# Editing a minibinder against a Streptomyces caspase family protein

Target, a caspase family protein from Streptomyces (possibly one domain of it): MRTVNALFVGIDDYLGKPLRGCVNDVTQAESWLRGQPGLAPRVLSLHDARATRARVVEGIGTHLGRSGPGDTALLWFSGHGSARDTDDPRAATGRSESLVCHDSLREGGQPLLRDTELGALLDRIARGGAHVVAVLDCCHAGGATREDAVPGARTRGVAWQPWWGTEASGGAGGGGAW

Starting binder: MTEKELREKLKKYGLDGMLPPEHDEELLKEALKVLKELLEKGEPFRVVIDKDNRKIEVINIKR

Modelled complex:
Amino acid sequence: MRTVNALFVGIDDYLGKPLRGCVNDVTQAESWLRGQPGLAPRVLSLHDARATRARVVEGIGTHLGRSGPGDTALLWFSGHGSARDTDDPRAATGRSESLVCHDSLREGGQPLLRDTELGALLDRIARGGAHVVAVLDCCHAGGATREDAVPGARTRGVAWQPWWGTEASGGAGGGGAW
Amino acid sequence: MTEKELREKLKKYGLDGMLPPEHDEELLKEALKVLKELLEKGEPFRVVIDKDNRKIEVINIKR
Repeated sequence: MRTVNALFVGIDDYLGKPLRGCVNDVTQAESWLRGQPGLAPRVLSLHDARATRARVVEGIGTHLGRSGPGDTALLWFSGHGSARDTDDPRAATGRSESLVCHDSLREGGQPLLRDTELGALLDRIARGGAHVVAVLDCCHAGGATREDAVPGARTRGVAWQPWWGTEASGGAGGGGAW
Repeated sequence: MTEKELREKLKKYGLDGMLPPEHDEELLKEALKVLKELLEKGEPFRVVIDKDNRKIEVINIKR
């Protein structure tokens, strides 16, 4: 029996940029996980308005952070992503990729959860000996600044907003790879 | 199973190149099959679900 500390984040109800299916997808993933033989899931779910930046970061640090050797820490995020060019040498693709939390799209809202900060949070858990899996269900690779890359297709990328500031909010750590 | 083997399995199912419907139940099911295999392997992974292009990307995290 393996403990799986899981954080499911699903956001559809973004101000000005609603999505559909993100809450449904993480709900189905949670139900699937609870049905897996040989696993002992410990689930925290943050849907829509509950998925603030502060709660997501705390969920990673505290809920997933309970994970140790022999455990799995599972992050599943379904929602908007955002990417922009960066000259940071730690960004192997030349792009910074971030998760858009529920409170990031309003004017003056919270900063994005940047890939370097996410990476540092997850690296801390992995260094404690846990198996870490992150499922990122958002549009971010190469096309986040393009609103509609395929006619009729829904895009999950959001253009950079002025209130998100610079990319200075990343922590120390591996960065980039997450 | 290696990361390369997992990627070949996804390609074999033809998960790239199709325009998805707005809610893609089959892509979600395939992502869960990939997740099941990753949970069994015990190595750190990043799984990216690209619903716009019907692609699942598995990235082994070394750090």

All structures and outcomes here are computed predictions, and none has been checked by experiment.

## Round 1

Problem: The starting binder is the first incumbent, the best design so far. How does it fare with His23→Ala, Leu32→Glu and Val48→Ile?

Solution: The variant is far inferior by the score and is discarded. In the incumbent, loop residue His23 hydrogen-bonds to target Asn24 and Asp25, helical Leu32 rests against target Ala29, Trp32 and Trp76, and Val48 grazes target Leu136. The variant cannot be placed reliably, and no single edit can be blamed.

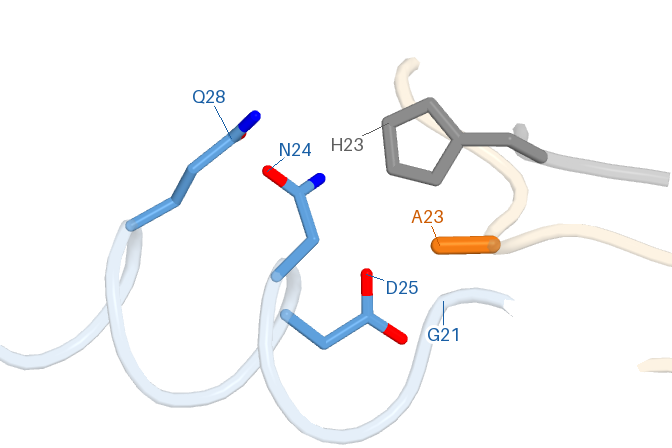
Binder His23→Ala, with the old side chain gray, the new one orange, and target Asn24, Asp25 and Gln28 blue. Throughout, dashed lines are the polar contacts of just the one model drawn; the discussion ignores those that don't recur across predictions.

## Round 2

Problem: What follows from Lys36→Phe in the binder's second helix and Lys51→Arg in a loop?

Solution: The pair is expected to hurt. Binder Lys36 lies against target Trp32, while Lys51 forms salt bridges with target Asp25 and Asp137. Arginine keeps the charge, but without a dependable structure the cause stays open.

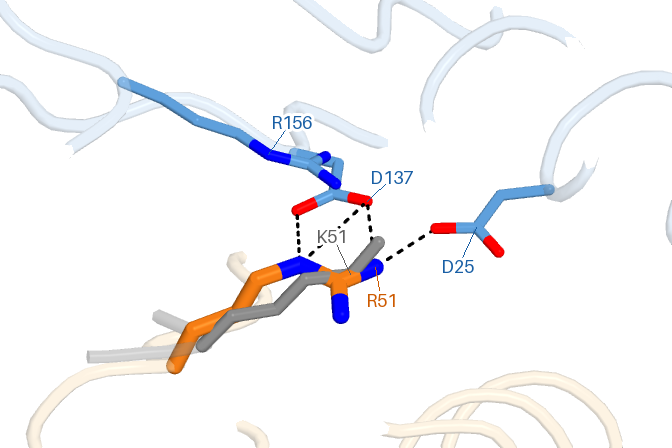
Binder Lys51→Arg with target Asp25, Asp137 and Arg156.

## Round 3

Problem: How do the binder loop edits Lys51→His and Ile61→Leu perform?

Solution: The modelled interface deteriorates. His51 trades both salt bridges for a hydrogen bond to target Asp137, and Leu61 keeps target Trp178 but loses Ala177. Mostly neutral histidine probably suits the acidic pair less well than lysine.

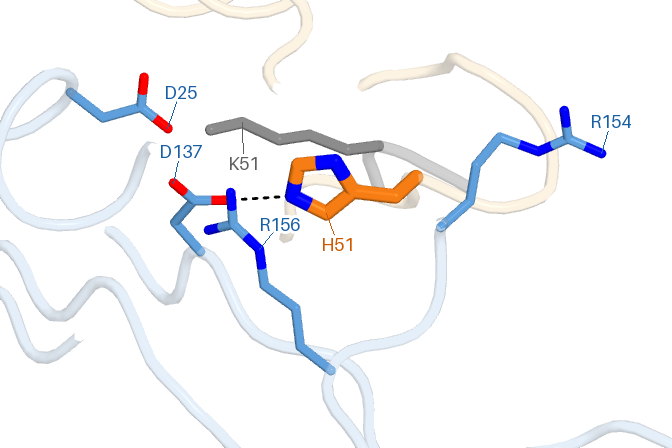
Binder Lys51→His with target Asp25, Asp137 and Arg156.

## Round 4

Problem: What happens when the binder takes His23→Leu, Ile49→Phe and Asp52→Gly?

Solution: These edits are expected to hurt greatly, and no convincing complex emerges. In the incumbent's first strand, Ile49 contacts target Trp76, Val135 and Asp137, while Asp52 only skims the target. Leucine cannot make the side-chain hydrogen bonds of His23, and glycine may loosen its loop.

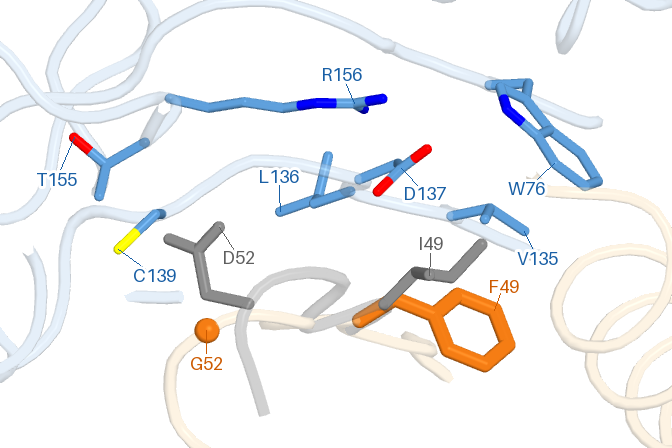
Binder Ile49→Phe and Asp52→Gly with target Trp76, Val135, Asp137 and Arg156.

## Round 5

Problem: Where do Glu22→Gln in a loop and Leu35→Asp in the second helix leave the binder?

Solution: By the score it is far inferior, and its placement is uncertain. The incumbent's Glu22 touches target Arg20, and its Leu35 nestles among target Trp32, Leu74 and Trp76. Burying a carboxylate in that hydrophobic patch is probably costly.

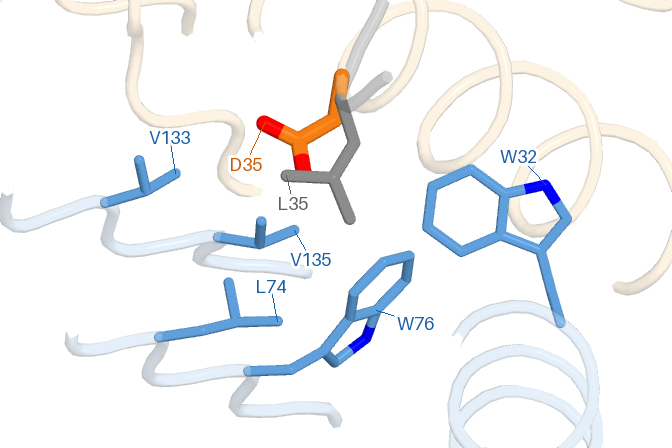
Binder Leu35→Asp, overlaid on the incumbent's pose, with target Trp32, Leu74 and Trp76.

## Round 6

Problem: What if the binder combines Leu32→Glu with Ile49→Val?

Solution: The combination is expected to hurt. Glu32 retains only target Trp32, and the shorter Val49 keeps its backbone pairing with target Leu136 but loses Trp76 and Val135. Both positions let go of Trp76, suggesting that packing around this ring matters.

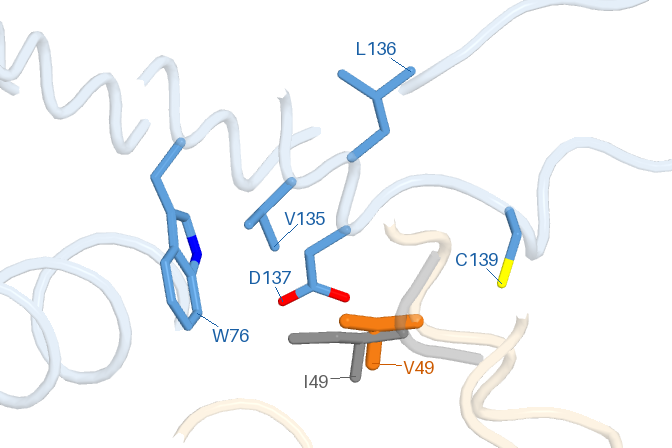
Binder Ile49→Val with target Trp76, Val135 and Leu136.

## Round 7

Problem: How does the binder respond to Leu35→Arg and Leu38→Phe in its second helix?

Solution: It becomes far inferior by the score, with no trustworthy docking. Binder Leu38 only brushes target His131 beforehand, whereas Leu35 occupies the hydrophobic patch. Charge of either sign seems unwelcome there, though the bulk of Phe38 could contribute.

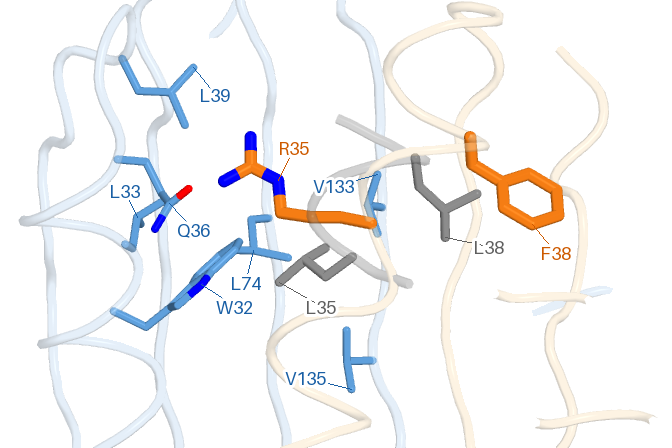
Binder Leu35→Arg and Leu38→Phe, overlaid on the incumbent's pose, with target Trp32, Leu74 and Val133.

## Round 8

Problem: What do Glu43→Asp and Ile49→Phe do for the binder?

Solution: Its modelled interface deteriorates. Asp43 preserves a backbone hydrogen bond with target His131, and Phe49 keeps isoleucine's partners, so local contacts do not explain the result. Elsewhere, binder Arg46 loses its salt bridge to target Glu97 and its contact with Leu136.

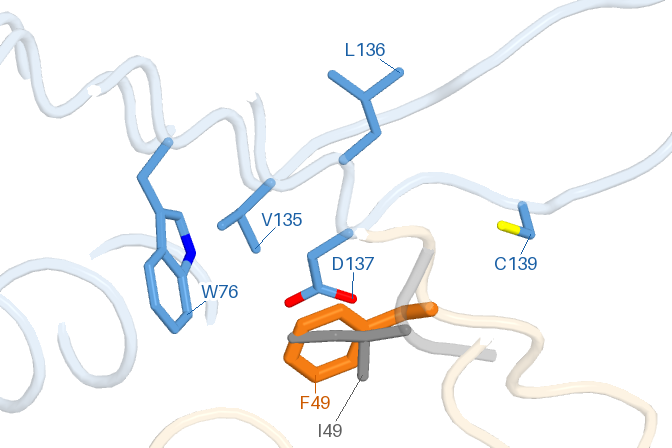
Binder Ile49→Phe with target Trp76, Val135 and Asp137.

## Round 9

Problem: How does a binder with Leu35→Met and Glu43→Asn compare with the incumbent?

Solution: It is inferior by the score. As the binder shifts, Met35 gains target Val133 and Val135 but gives up Trp76, while Asn43 still bonds to target His131. Hydrophobicity alone may not suffice at position 35.

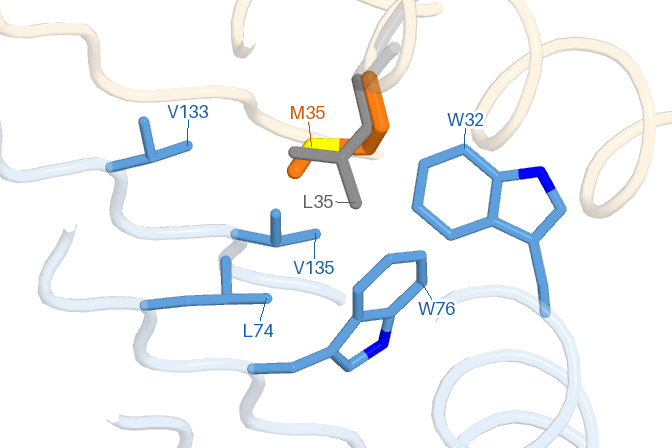
Binder Leu35→Met with target Trp32, Trp76, Val133 and Val135.

## Round 10

Problem: What follows from Pro20→Glu in a binder loop and Val48→Thr in the first strand?

Solution: The modelled interface improves greatly, and this variant becomes the incumbent. Pro20 had no lasting contact, Glu20 merely grazes target Arg154 and Arg156, and Thr48, like valine, only brushes target Leu136.

The clearer changes lie elsewhere. Binder Asp52 gains a salt bridge to target Arg156, and the positive charge of binder Lys51 no longer sits close to that arginine, although binder Arg46 loses its bridge to target Glu97. Better charge matching is a plausible cause, but neither edit can be credited alone.

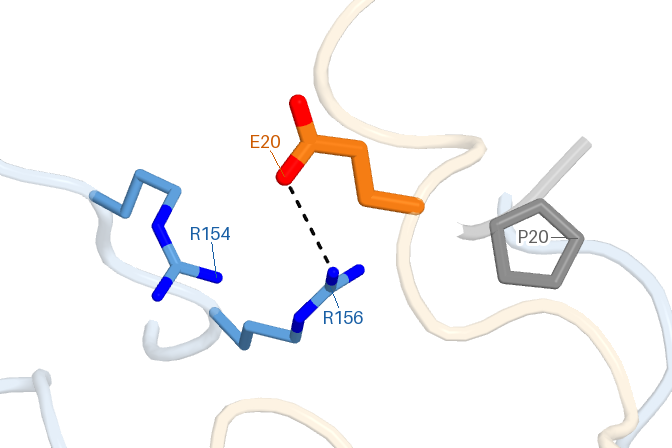
Binder Pro20→Glu, with the old binder overlaid on the new pose, beside target Arg154 and Arg156.

## Round 11

Problem: How does the new incumbent take Glu3→Gln and Phe45→Leu?

Solution: The edits are expected to hurt badly, leaving no reliable placement. Binder Glu3 has no persistent partner, and Phe45 pairs with target Val132 and Ala134 through its backbone. Leucine could do likewise, so these contacts leave the loss unexplained.

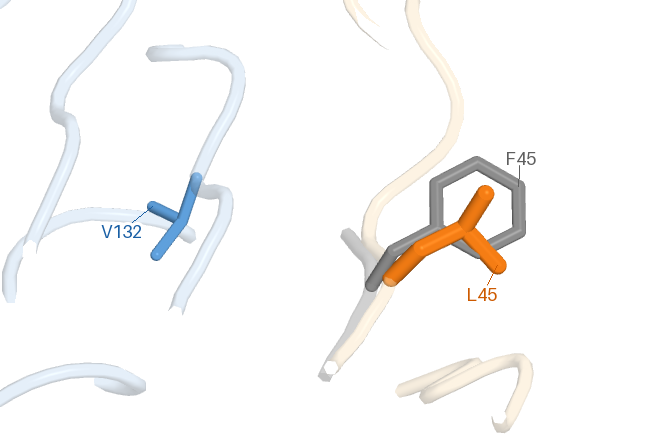
Binder Phe45→Leu with target Val132.

## Round 12

Problem: What comes of Lys36→Glu and Leu39→Gln in the binder's second helix?

Solution: The result is far inferior by the score, and its binding mode is unresolved. Both original side chains lean on target Trp32. Their replacements probably offer that ring less hydrocarbon surface.

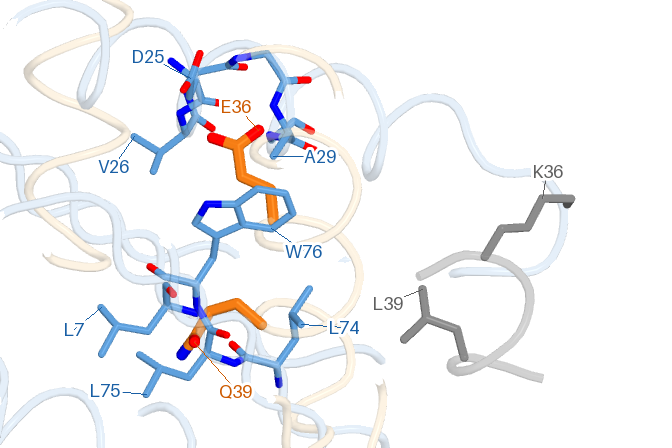
Binder Lys36→Glu and Leu39→Gln, overlaid on the incumbent's pose, with target Ala29, Leu74 and Trp76.

## Round 13

Problem: How does the binder fare with Leu35→Ser, Leu38→Ala and Asp52→Thr?

Solution: The modelled interface deteriorates sharply. In a shifted arrangement, Ser35 scarcely reaches target Trp32 and Trp76, Ala38 exchanges a backbone bond to target His131 for contact with Val133, and Thr52 lacks the salt bridge to target Arg156. Lost packing and lost charge pairing may both count.

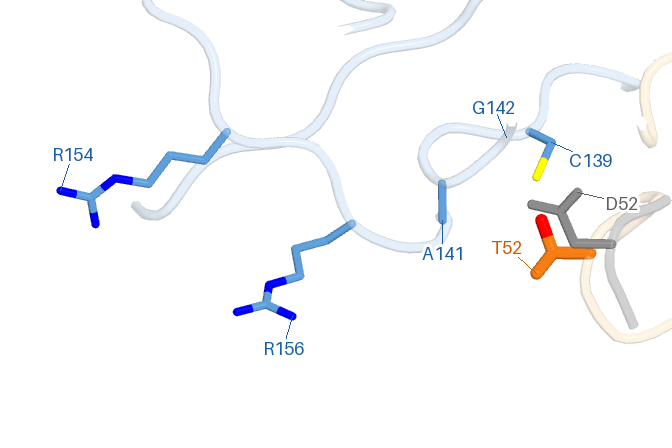
Binder Asp52→Thr with target Cys139, Arg154 and Arg156.

## Round 14

Problem: What is the effect of Leu10→Gln in the binder's first helix and Glu43→Ile in a loop?

Solution: Together they are expected to hurt severely. Gln10 grazes target Pro18 where leucine had no stable partner, and Ile43 keeps the backbone bond to target His131, which explains little. The binder also moves, and its Lys41 and Arg63 lose hydrogen bonds to the target, suggesting an indirect effect.

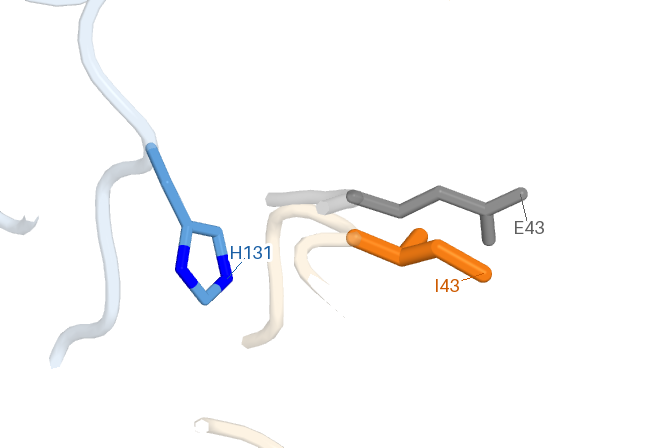
Binder Glu43→Ile with target His131.

## Round 15

Problem: What happens when the binder takes Leu19→Lys, Pro44→Phe and Asn60→Gln?

Solution: The variant is superior by the score and becomes the incumbent. In the first strand, Pro44 touched target Trp178, whereas Phe44 settles among target Leu122, Asp123, Ala126, Val132 and Trp164. Binder position 19 still lacks a partner, and Gln60 just reaches target Ala159.

The binder repositions, bringing its Met1 against target Arg106 and Glu107. An aromatic ring filling a largely hydrophobic pocket is a likely contributor, though that edit is not tested alone.

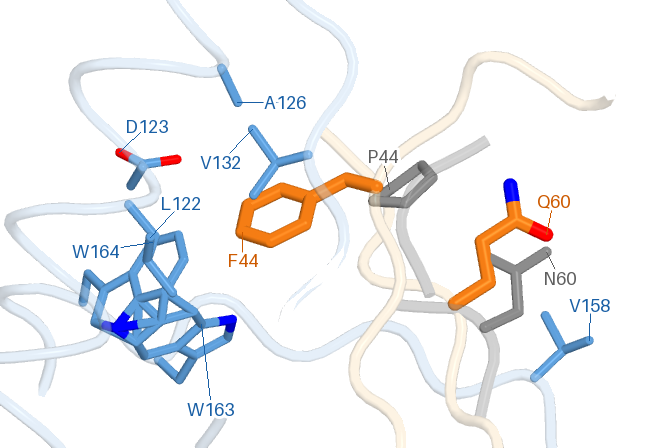
Binder Pro44→Phe and Asn60→Gln with target Leu122, Ala126, Val132 and Trp164.

## Round 16

Problem: Where do Glu57→Trp in the second strand and Arg63→Lys at the chain's end leave the binder?

Solution: It is about level by the score, so the incumbent stays. Trp57 swaps a salt bridge with target Arg95 for packing against Glu147, and Lys63 loses target Ala126. Gains and losses across the shifted interface may cancel.

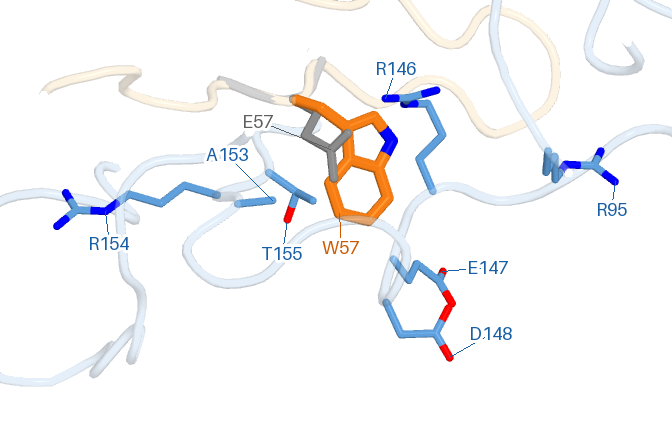
Binder Glu57→Trp with target Arg95 and Glu147.

## Round 17

Problem: What do Gly14→Ala, Pro21→Val and Gln60→Tyr do for the binder?

Solution: They are expected to hurt. Loop residue Pro21 sits against target Leu19 and Cys139, and valine holds neither. Binder positions 14 and 60 make glancing contacts at most, before or after. The binder also shifts, detaching its Met1 from target Arg106 and Glu107, which may add to the cost.

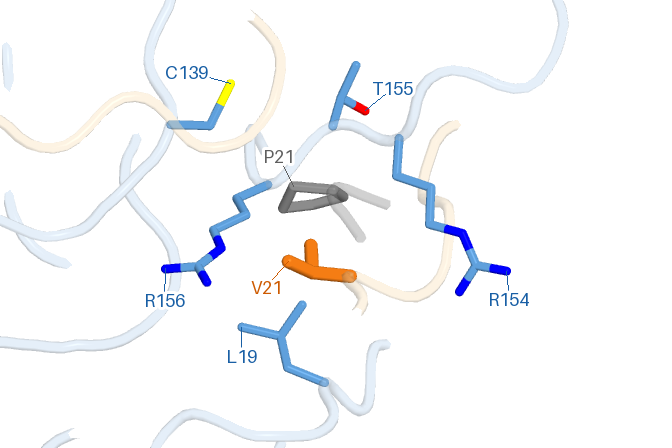
Binder Pro21→Val with target Leu19 and Cys139.

## What this target wants

The best design comes from round 15 and is far superior to the start by the score. It carries Leu19→Lys, Pro20→Glu, Pro44→Phe, Val48→Thr and Asn60→Gln.

Final binder: MTEKELREKLKKYGLDGMKEPEHDEELLKEALKVLKELLEKGEFFRVTIDKDNRKIEVIQIKR

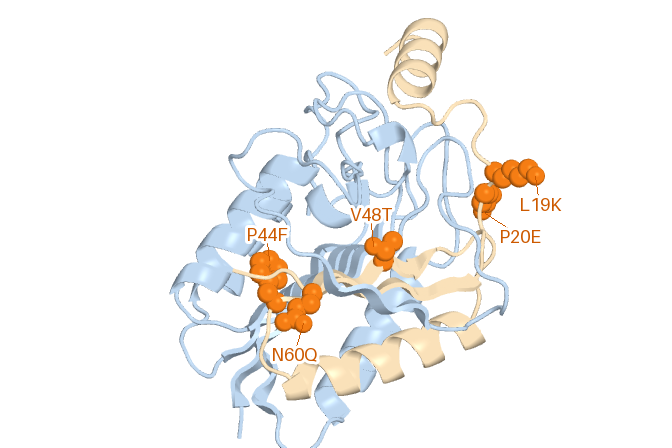
The final complex, with the target pale blue, the binder pale orange and side chains that differ from the start as orange spheres.

The predictions favor a hydrophobic binder face, with leucines at 28, 32, 35 and 39 and isoleucine at 49, covering target Trp32 and Trp76. Beside it, binder positions 45, 47 and 49 pair through the backbone with target Val132, Ala134 and Leu136, and an aromatic Phe44 fills the neighbouring pocket.

Around this core they favor complementary charges: binder Lys51 against target Asp25 and Asp137, and acidic side chains near the target's arginines. In the final model, binder Glu20 pairs with target Arg20, and binder Glu37 with target Arg154 and Arg156.

The predictions disfavor charged or polar replacements on the leucine face, as well as the substitutions tried at binder Phe45, Ile49 and Lys51. Because the edits always come in groups, each of these single-position preferences remains an inference.